# A minibinder against a Hymenobacter STAS/SEC14 domain protein

The binder covered an exposed strand of the target, a STAS/SEC14 domain-containing protein from Hymenobacter, along with the neighboring strands and loops and the side of a helix. This surface mixed hydrophobic side chains with acidic and basic ones.

Target sequence: MNKLVYPYQKSLYFHNSLANIIEHPCRYVQVEWQPTPMFSASLREVHEQLLQLLKESQLSKVLSDNQMMPAIMPHDQDWLATDWAPRAVQESGYRYCAIINPHDVYNRLATTDLVQRVRGSVALRVSHFQDYDSATRWLLSNTMA

Starting binder, 66 residues: MAVREFEYADGTTLRIRGLDDRLVAELREEAERKSGRSKISEDEWARYFTFDEVLEIVRRIQREER

Here is the predicted structure of the unmutated complex.
């Protein structure tokens, strides 16, 4: 393991039609959402792979690029808030999420509502940003990995 | 799901789960074009790509499948 080279090491951990998951070793996990029509199976697959990576890497930080993400269906929002997020916080070190906001105003409002619901049920710190630089800066300013 | 790990020329590391046939074909074609060689082992592919170039190939495949 070449820990001394990690600022320039990245890996493409997972990809499907809806997202790419990129590991930044010893820093954070990045999820890049695509403007592909929403499909519950693909969405949940991304989240299960994200959880697996958080467990393997022991990273606490996720950068979620939601700029082009289409709306999440209500039953998937329920699943994220009541099942996935509690498991992610309990089973891994996941504690910080930086969201780069959706460009679409309806998706941004829905994202805000989902975040409020998740924060009511788990100890997860979530902040919203307009660009990668501000999101990354906030994420790395937190003291956990 | 097969996981591949190799180091790019810029020092970054590619780790891919689920390396599919289309991505393999795209990477082989690009490596052959860049090297001028017709037989390059998968172990050598990372020498011809940056991480960003691989990611852009994935993004193109995703756009085309839409």
């Amino acid at each position: 393991m070449n820990k001394l080279v990690y600022p320039y090491q990245k890996s493409l951990y997972f990809h499907n039609s809806l997202a790419n998951i990129i590991e930044h070793p010893c820093r954070y996990v990045q999820v890049e959402w695509q403007p592909t029509p929403m499909f519950s199976a693909s969405l949940r697959e991304v989240h299960e792979q994200l959880l697996q990576l958080l467990k393997e890497s022991q990273l606490s930080k996720v950068l979620s690029d939601n700029q082009m993400m289409p709306a999440i269906m209500p039953h998937d929002q329920d699943w994220l808030a009541t099942d996935w997020a509690p498991r992610a916080v309990q089973e891994s070190g996941y504690r910080y999420c930086a969201i780069i906001n959706p460009h679409d105003v309806y998706n941004r409002l829905a994202t805000t509502d989902l975040v409020q619901r998740v924060r009511g049920s788990v100890a997860l710190r979530v902040s919203h940003f307009q660009d990668y630089d501000s999101a990354t800066r906030w994420l790395l300013s937190n003291t956990m990995a | 799901m097969a996981v591949r790990e190799f180091e790019y020329a810029d020092g970054t590391t590619l780790r891919i789960r689920g390396l599919d046939d289309r991505l393999v074909a795209e990477l082989r074609e690009e490596a052959e074009r860049k090297s001028g060689r017709s037989k390059i082992s998968e172990d050598e592919w990372a020498r011809y790509f940056t991480f960003d170039e691989v990611l852009e190939i994935v993004r193109r495949i995703q756009r085309e499948e839409r």

All structures and binding outcomes here were computed, and none was measured. Each mutant was built on the best design so far and compared with it. Residues belong to the binder unless marked as the target's.

## The second strand and its neighbors

Predicted binding deteriorated sharply after T12I+L14A+R15E+V58R. No reliable complex emerged. R15 had formed a salt bridge with target E23, which glutamate would be expected to repel. The changes also shortened L14, which had rested on target L12, and put a charge where V58 had met target H15.

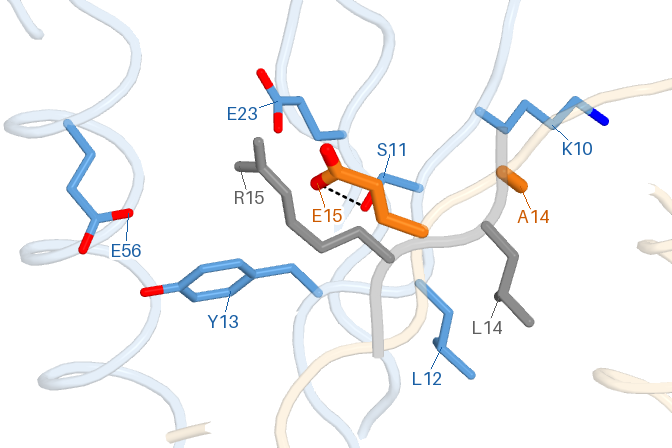
Binder changes R15E and L14A near target L12, Y13 and E23, with old side chains gray, new ones orange and target residues blue. Here and below, any dashes link polar atoms that lie close in one sampled model; the description keeps to bonds found in a majority of the models.

T12S+S38E+F49L was expected to bind more tightly, and became the best design so far. T12 had packed against target Q9, whereas serine only grazed it. Positions 38 and 49 had no lasting target contact before or after, so the contacts did not explain the gain.

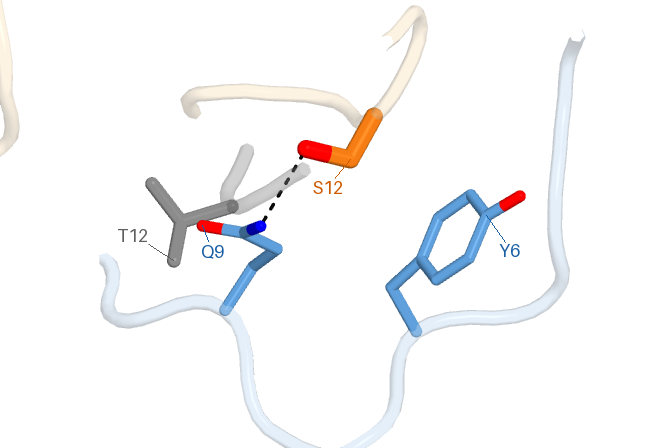
T12S near target Y6 and Q9, with the old binder laid onto the new pose.

For G11P+R17K+L23Y+L55F, the prediction was much weaker binding. The complex could not be placed with confidence. R17 had packed on and hydrogen-bonded to target Y13, and L55 had lain against target N20 and I22. Proline may have distorted the strand, or the new rings may have crowded the interface.

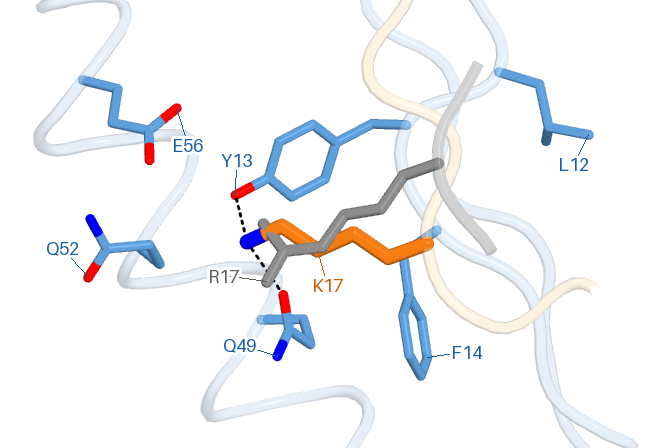
R17K near target Y13, F14 and E56.

## The third helix and the strand edge

D10F+R59Y+Q62N appeared to impair modeled binding severely. It gave no dependable pose. Tyrosine could not replace the salt bridge between R59 and target E32. Asparagine may have been too short to repeat the hydrogen bonds from Q62 to target N20 and the backbone of target N16.

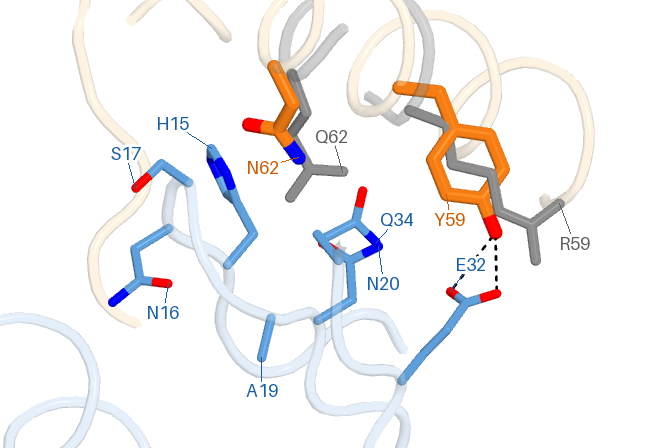
Q62N and R59Y near target N16, N20 and E32.

S12R+L14E+I16L+L23V was predicted to associate far less readily. R12 and E14 gained hydrogen bonds to the backbone of target K10 and L12, respectively. L16 still lay on target L12, and V23 packed on target H15. However, R15 lost its backbone pairing with target L12 and R66 its hydrogen bond to target T36, which may have outweighed the gains.

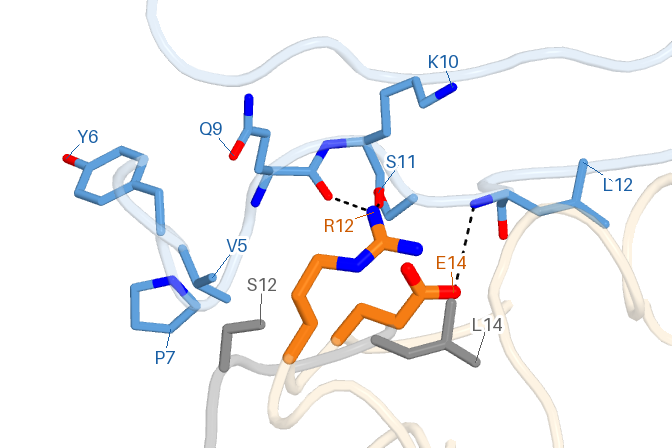
S12R and L14E near target Q9, K10, S11 and L12.

S12F+R17F+L55M+R66E greatly reduced computed binding. F12 spread over target Y6, Y8 and Q9, F17 over target Y13, F14 and Q49, and M55 reached target L12. Position 17 gave up its side-chain hydrogen bond to target Y13, and E66 left target P35 and T36 for P37. Added packing apparently did not compensate for the polar contacts lost.

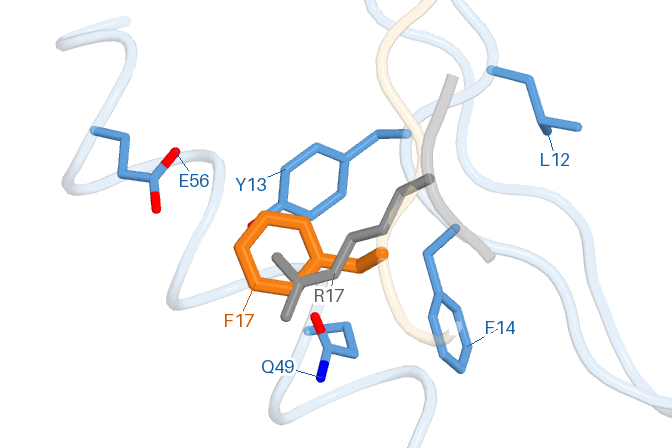
R17F near target Y13, F14 and Q49.

Predicted binding improved after A9S+T13V+L14M+S41T, which was carried forward. V13 brushed target Y6, P7 and S11 instead of Q9, and M14 brushed target S11 and L12 instead of K10. Positions 9 and 41 made no steady contact with the target.

R15 lost its backbone pairing with target L12, but in this design it bonded to target S11 and formed salt bridges with target E23 and E56. Y8 and D10 also engaged the target loop at Q9 and K10. Valine favors strands and may have helped this arrangement, though no single change could be credited.

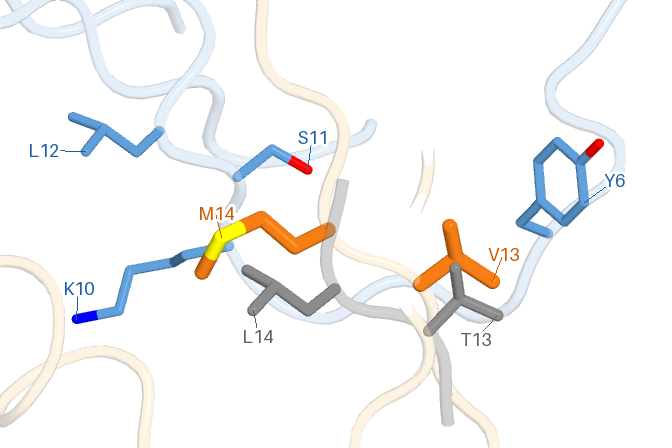
T13V and L14M near target Y6, K10, S11 and L12.

## The hydrophobic patch and surrounding charges

M14S+R15K+F51V+R59Q was expected to bind much more weakly. S14 gained a hydrogen bond to the backbone of target L12, but K15 kept none of arginine's salt bridges. F51 had covered target K10, S11, L12 and I22, while valine reached only K10. Q59 held target E32 by a hydrogen bond instead of a salt bridge, and Y8 let go of the target loop. Both packing and charge pairing probably suffered.

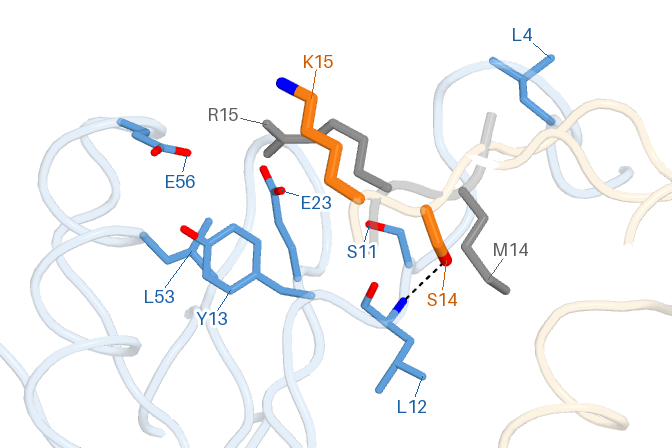
R15K and M14S near target S11, L12, E23 and E56.

The prediction for E5M+L23N+F51L+R59A was a steep loss of binding. No credible pose was found. Alanine removed the charge facing target E32, and asparagine put a polar group where L23 had met target H15. Leucine probably covered less of the patch around target L12 and I22 than F51 had.

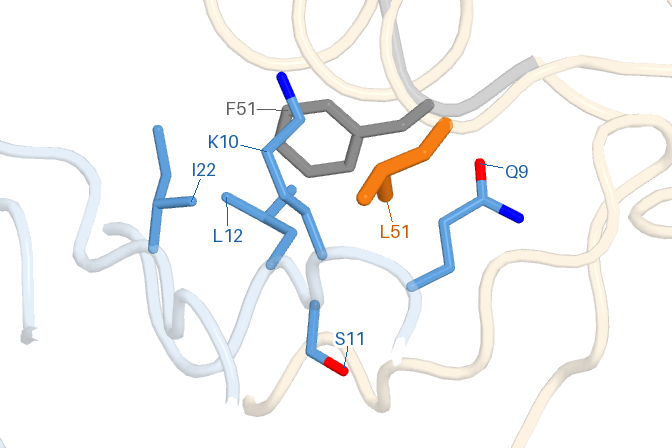
F51L near target K10, L12 and I22, with the mutant laid onto the earlier design's pose.

V13G+R15E+L55V+Q62V appeared to weaken modeled binding greatly. With no trustworthy complex, the causes could only be inferred. Glutamate would face the acidic target E23 and E56, V62 lacked glutamine's hydrogen-bonding amide, and glycine may have loosened the strand.

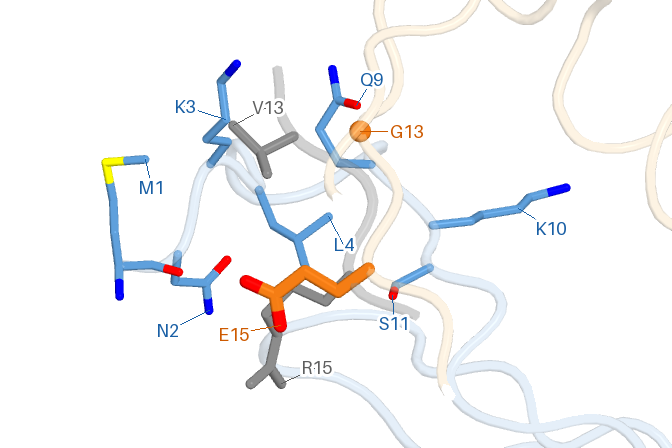
R15E and V13G near target Q9, K10 and S11.

R17Q+G18I+D52P+Q62E was predicted to associate far less readily. Its pose was uncertain. The changes removed the charges pairing R17 with target E56 and D52 with target K10. Proline may also have disturbed the third helix, and the E62 side chain could not donate hydrogen bonds as glutamine had.

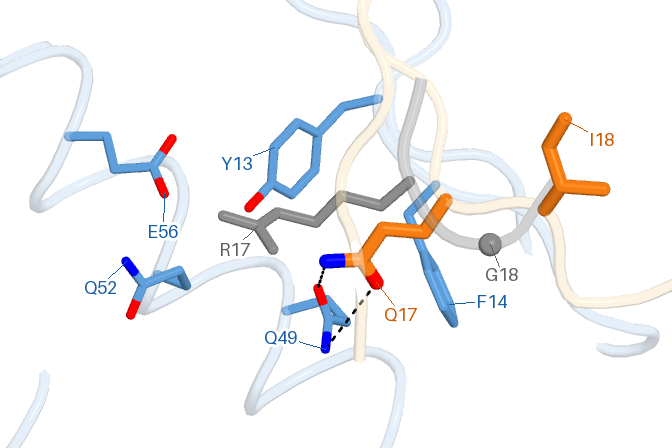
R17Q and G18I near target Y13, Q52 and E56.

## Contacts at the target's N-terminal loop

Y8L+V13T+L55M sharply reduced computed binding. Y8 had packed on target Q9 and hydrogen-bonded to the backbone of target K10, and leucine did neither. T13 bonded to both residues and M55 added packing on target L12. Yet D10 lost its bond to target Q9, R15 its bond to target S11, and D52 its salt bridge, suggesting a wider loosening along this edge.

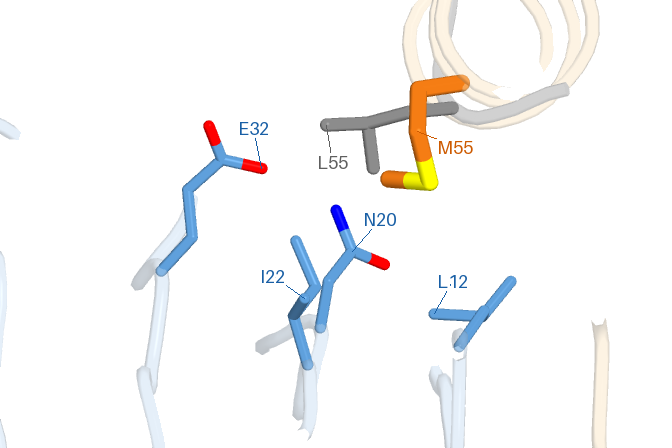
L55M near target L12, N20 and I22.

Predicted binding deteriorated heavily after Y8I+D10K+R15E+L55I. Neither I8 nor K10 of the binder held the target loop, and I55 traded target N20 for L12. E15 paired with the backbone of target L12 but had no salt bridges. R17 lost its bonds to target Y13 and E56 as its backbone shifted to target L12 and H15. New backbone bonds seemed a poor substitute for these side-chain contacts.

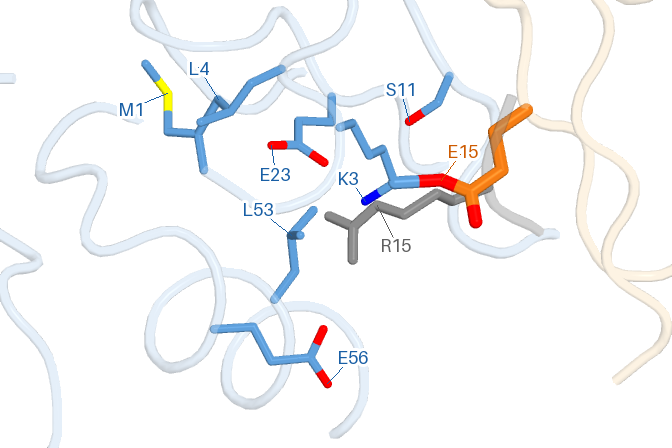
R15E near target S11, E23 and E56.

## Arginine and aromatic contacts across the interface

R15A+F51Q+R59K+Q62Y was expected to bind much more weakly. No convincing complex formed. Alanine could not reach target E23 or E56, and glutamine was a polar replacement for the ring over target L12 and I22. K59 kept its charge, but tyrosine may have fitted poorly beside target N16 and N20.

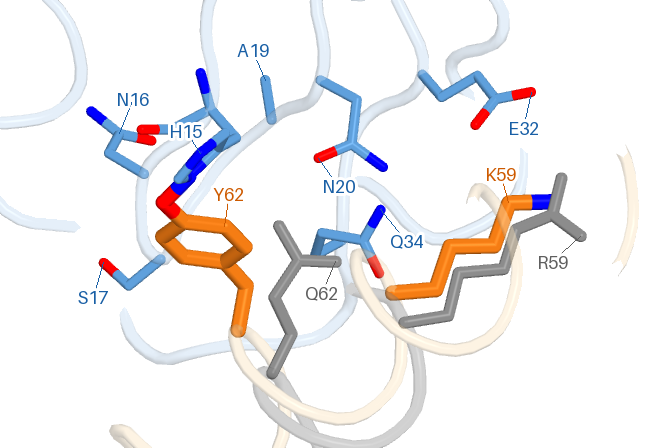
Q62Y and R59K near target N16, N20 and E32.

For R15A+F51L+R66I, the prediction was a large drop in binding. The pose was again unresolved. Besides losing the R15 salt bridges and the F51 ring, this mutant had no side chain at position 66 able to hydrogen-bond to target T36.

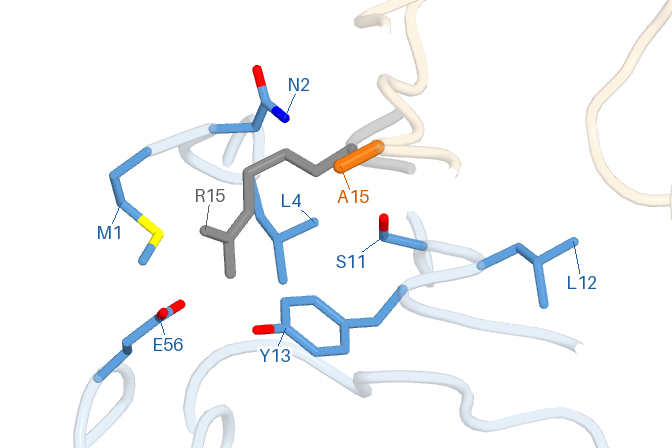
R15A near target S11, Y13 and E56.

S12I+V13T+M14L+V24L appeared to impair modeled binding badly. S12 had packed on target P7 and Q9, whereas I12 sat on target K10. T13 made only light contacts, L14 packed on target L12, and position 24 stayed clear of the target. Y8 and D10 lost their hold on the target loop, so even conservative strand changes may have repositioned their neighbors.

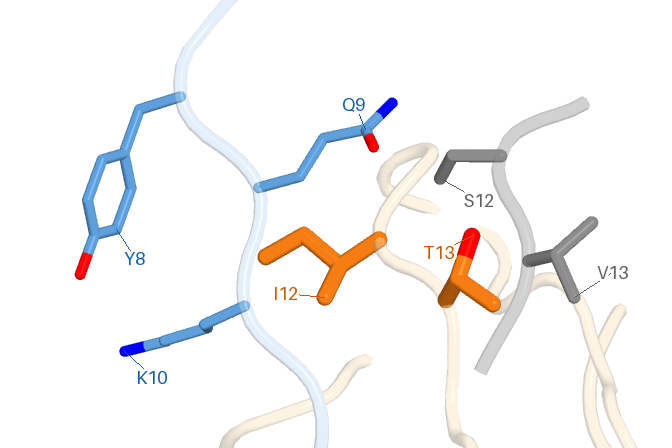
S12I and V13T near target Y8, Q9 and K10, with the old binder laid onto the new pose.

E5L+D10A+L23H+F51Y was predicted to associate far less readily. It yielded no reliable pose. Alanine removed the D10 side chain that had bonded to target Q9, and histidine replaced the leucine on target H15. Tyrosine kept a ring at position 51, but its hydroxyl may have been hard to bury.

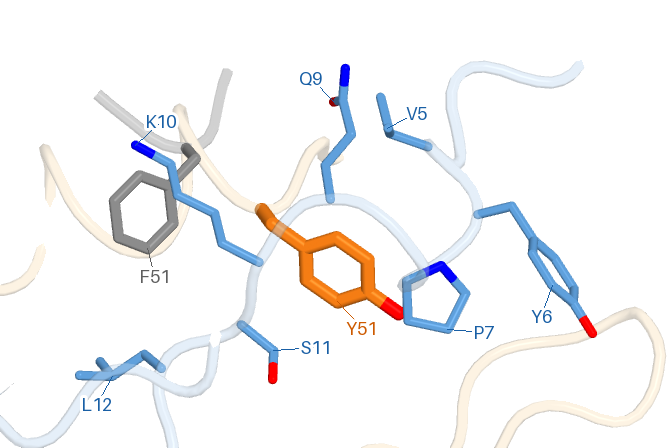
F51Y near target K10, S11 and L12.

## The complete interface

The best design overall carried A9S+T12S+T13V+L14M+S38E+S41T+F49L. It was predicted to bind far better than the starting binder, with a confidently modeled interface.

Final binder: MAVREFEYSDGSVMRIRGLDDRLVAELREEAERKSGREKITEDEWARYLTFDEVLEIVRRIQREER

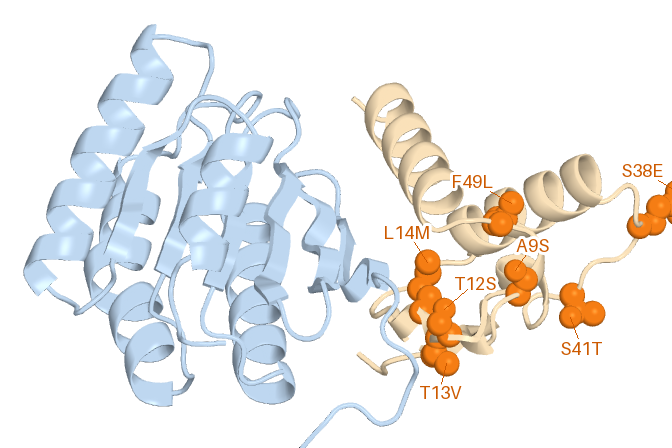
The final complex, with the target pale blue, the binder pale orange and side chains that differ from the start as orange spheres.

The predictions favored a binder strand running along target S11 to Y13, with R15 and R17 facing target E23 and E56. They favored hydrophobic F51, L55, I16 and V58 around target L12 and I22, and L23 against target H15. At the rim, D52 and R59 complemented target K10 and E32, Q62 supplied an amide for target N16 and N20, and R66 reached target T36. Y8 and D10 held the target loop, alongside a small S12 and nonpolar V13 and M14.

The predictions disfavored mutants that removed or reversed the arginine charges, replaced F51, Q62 or Y8, enlarged position 12, or introduced proline into the strand or third helix. Because every mutant combined several changes, these preferences remain inferences about the individual positions.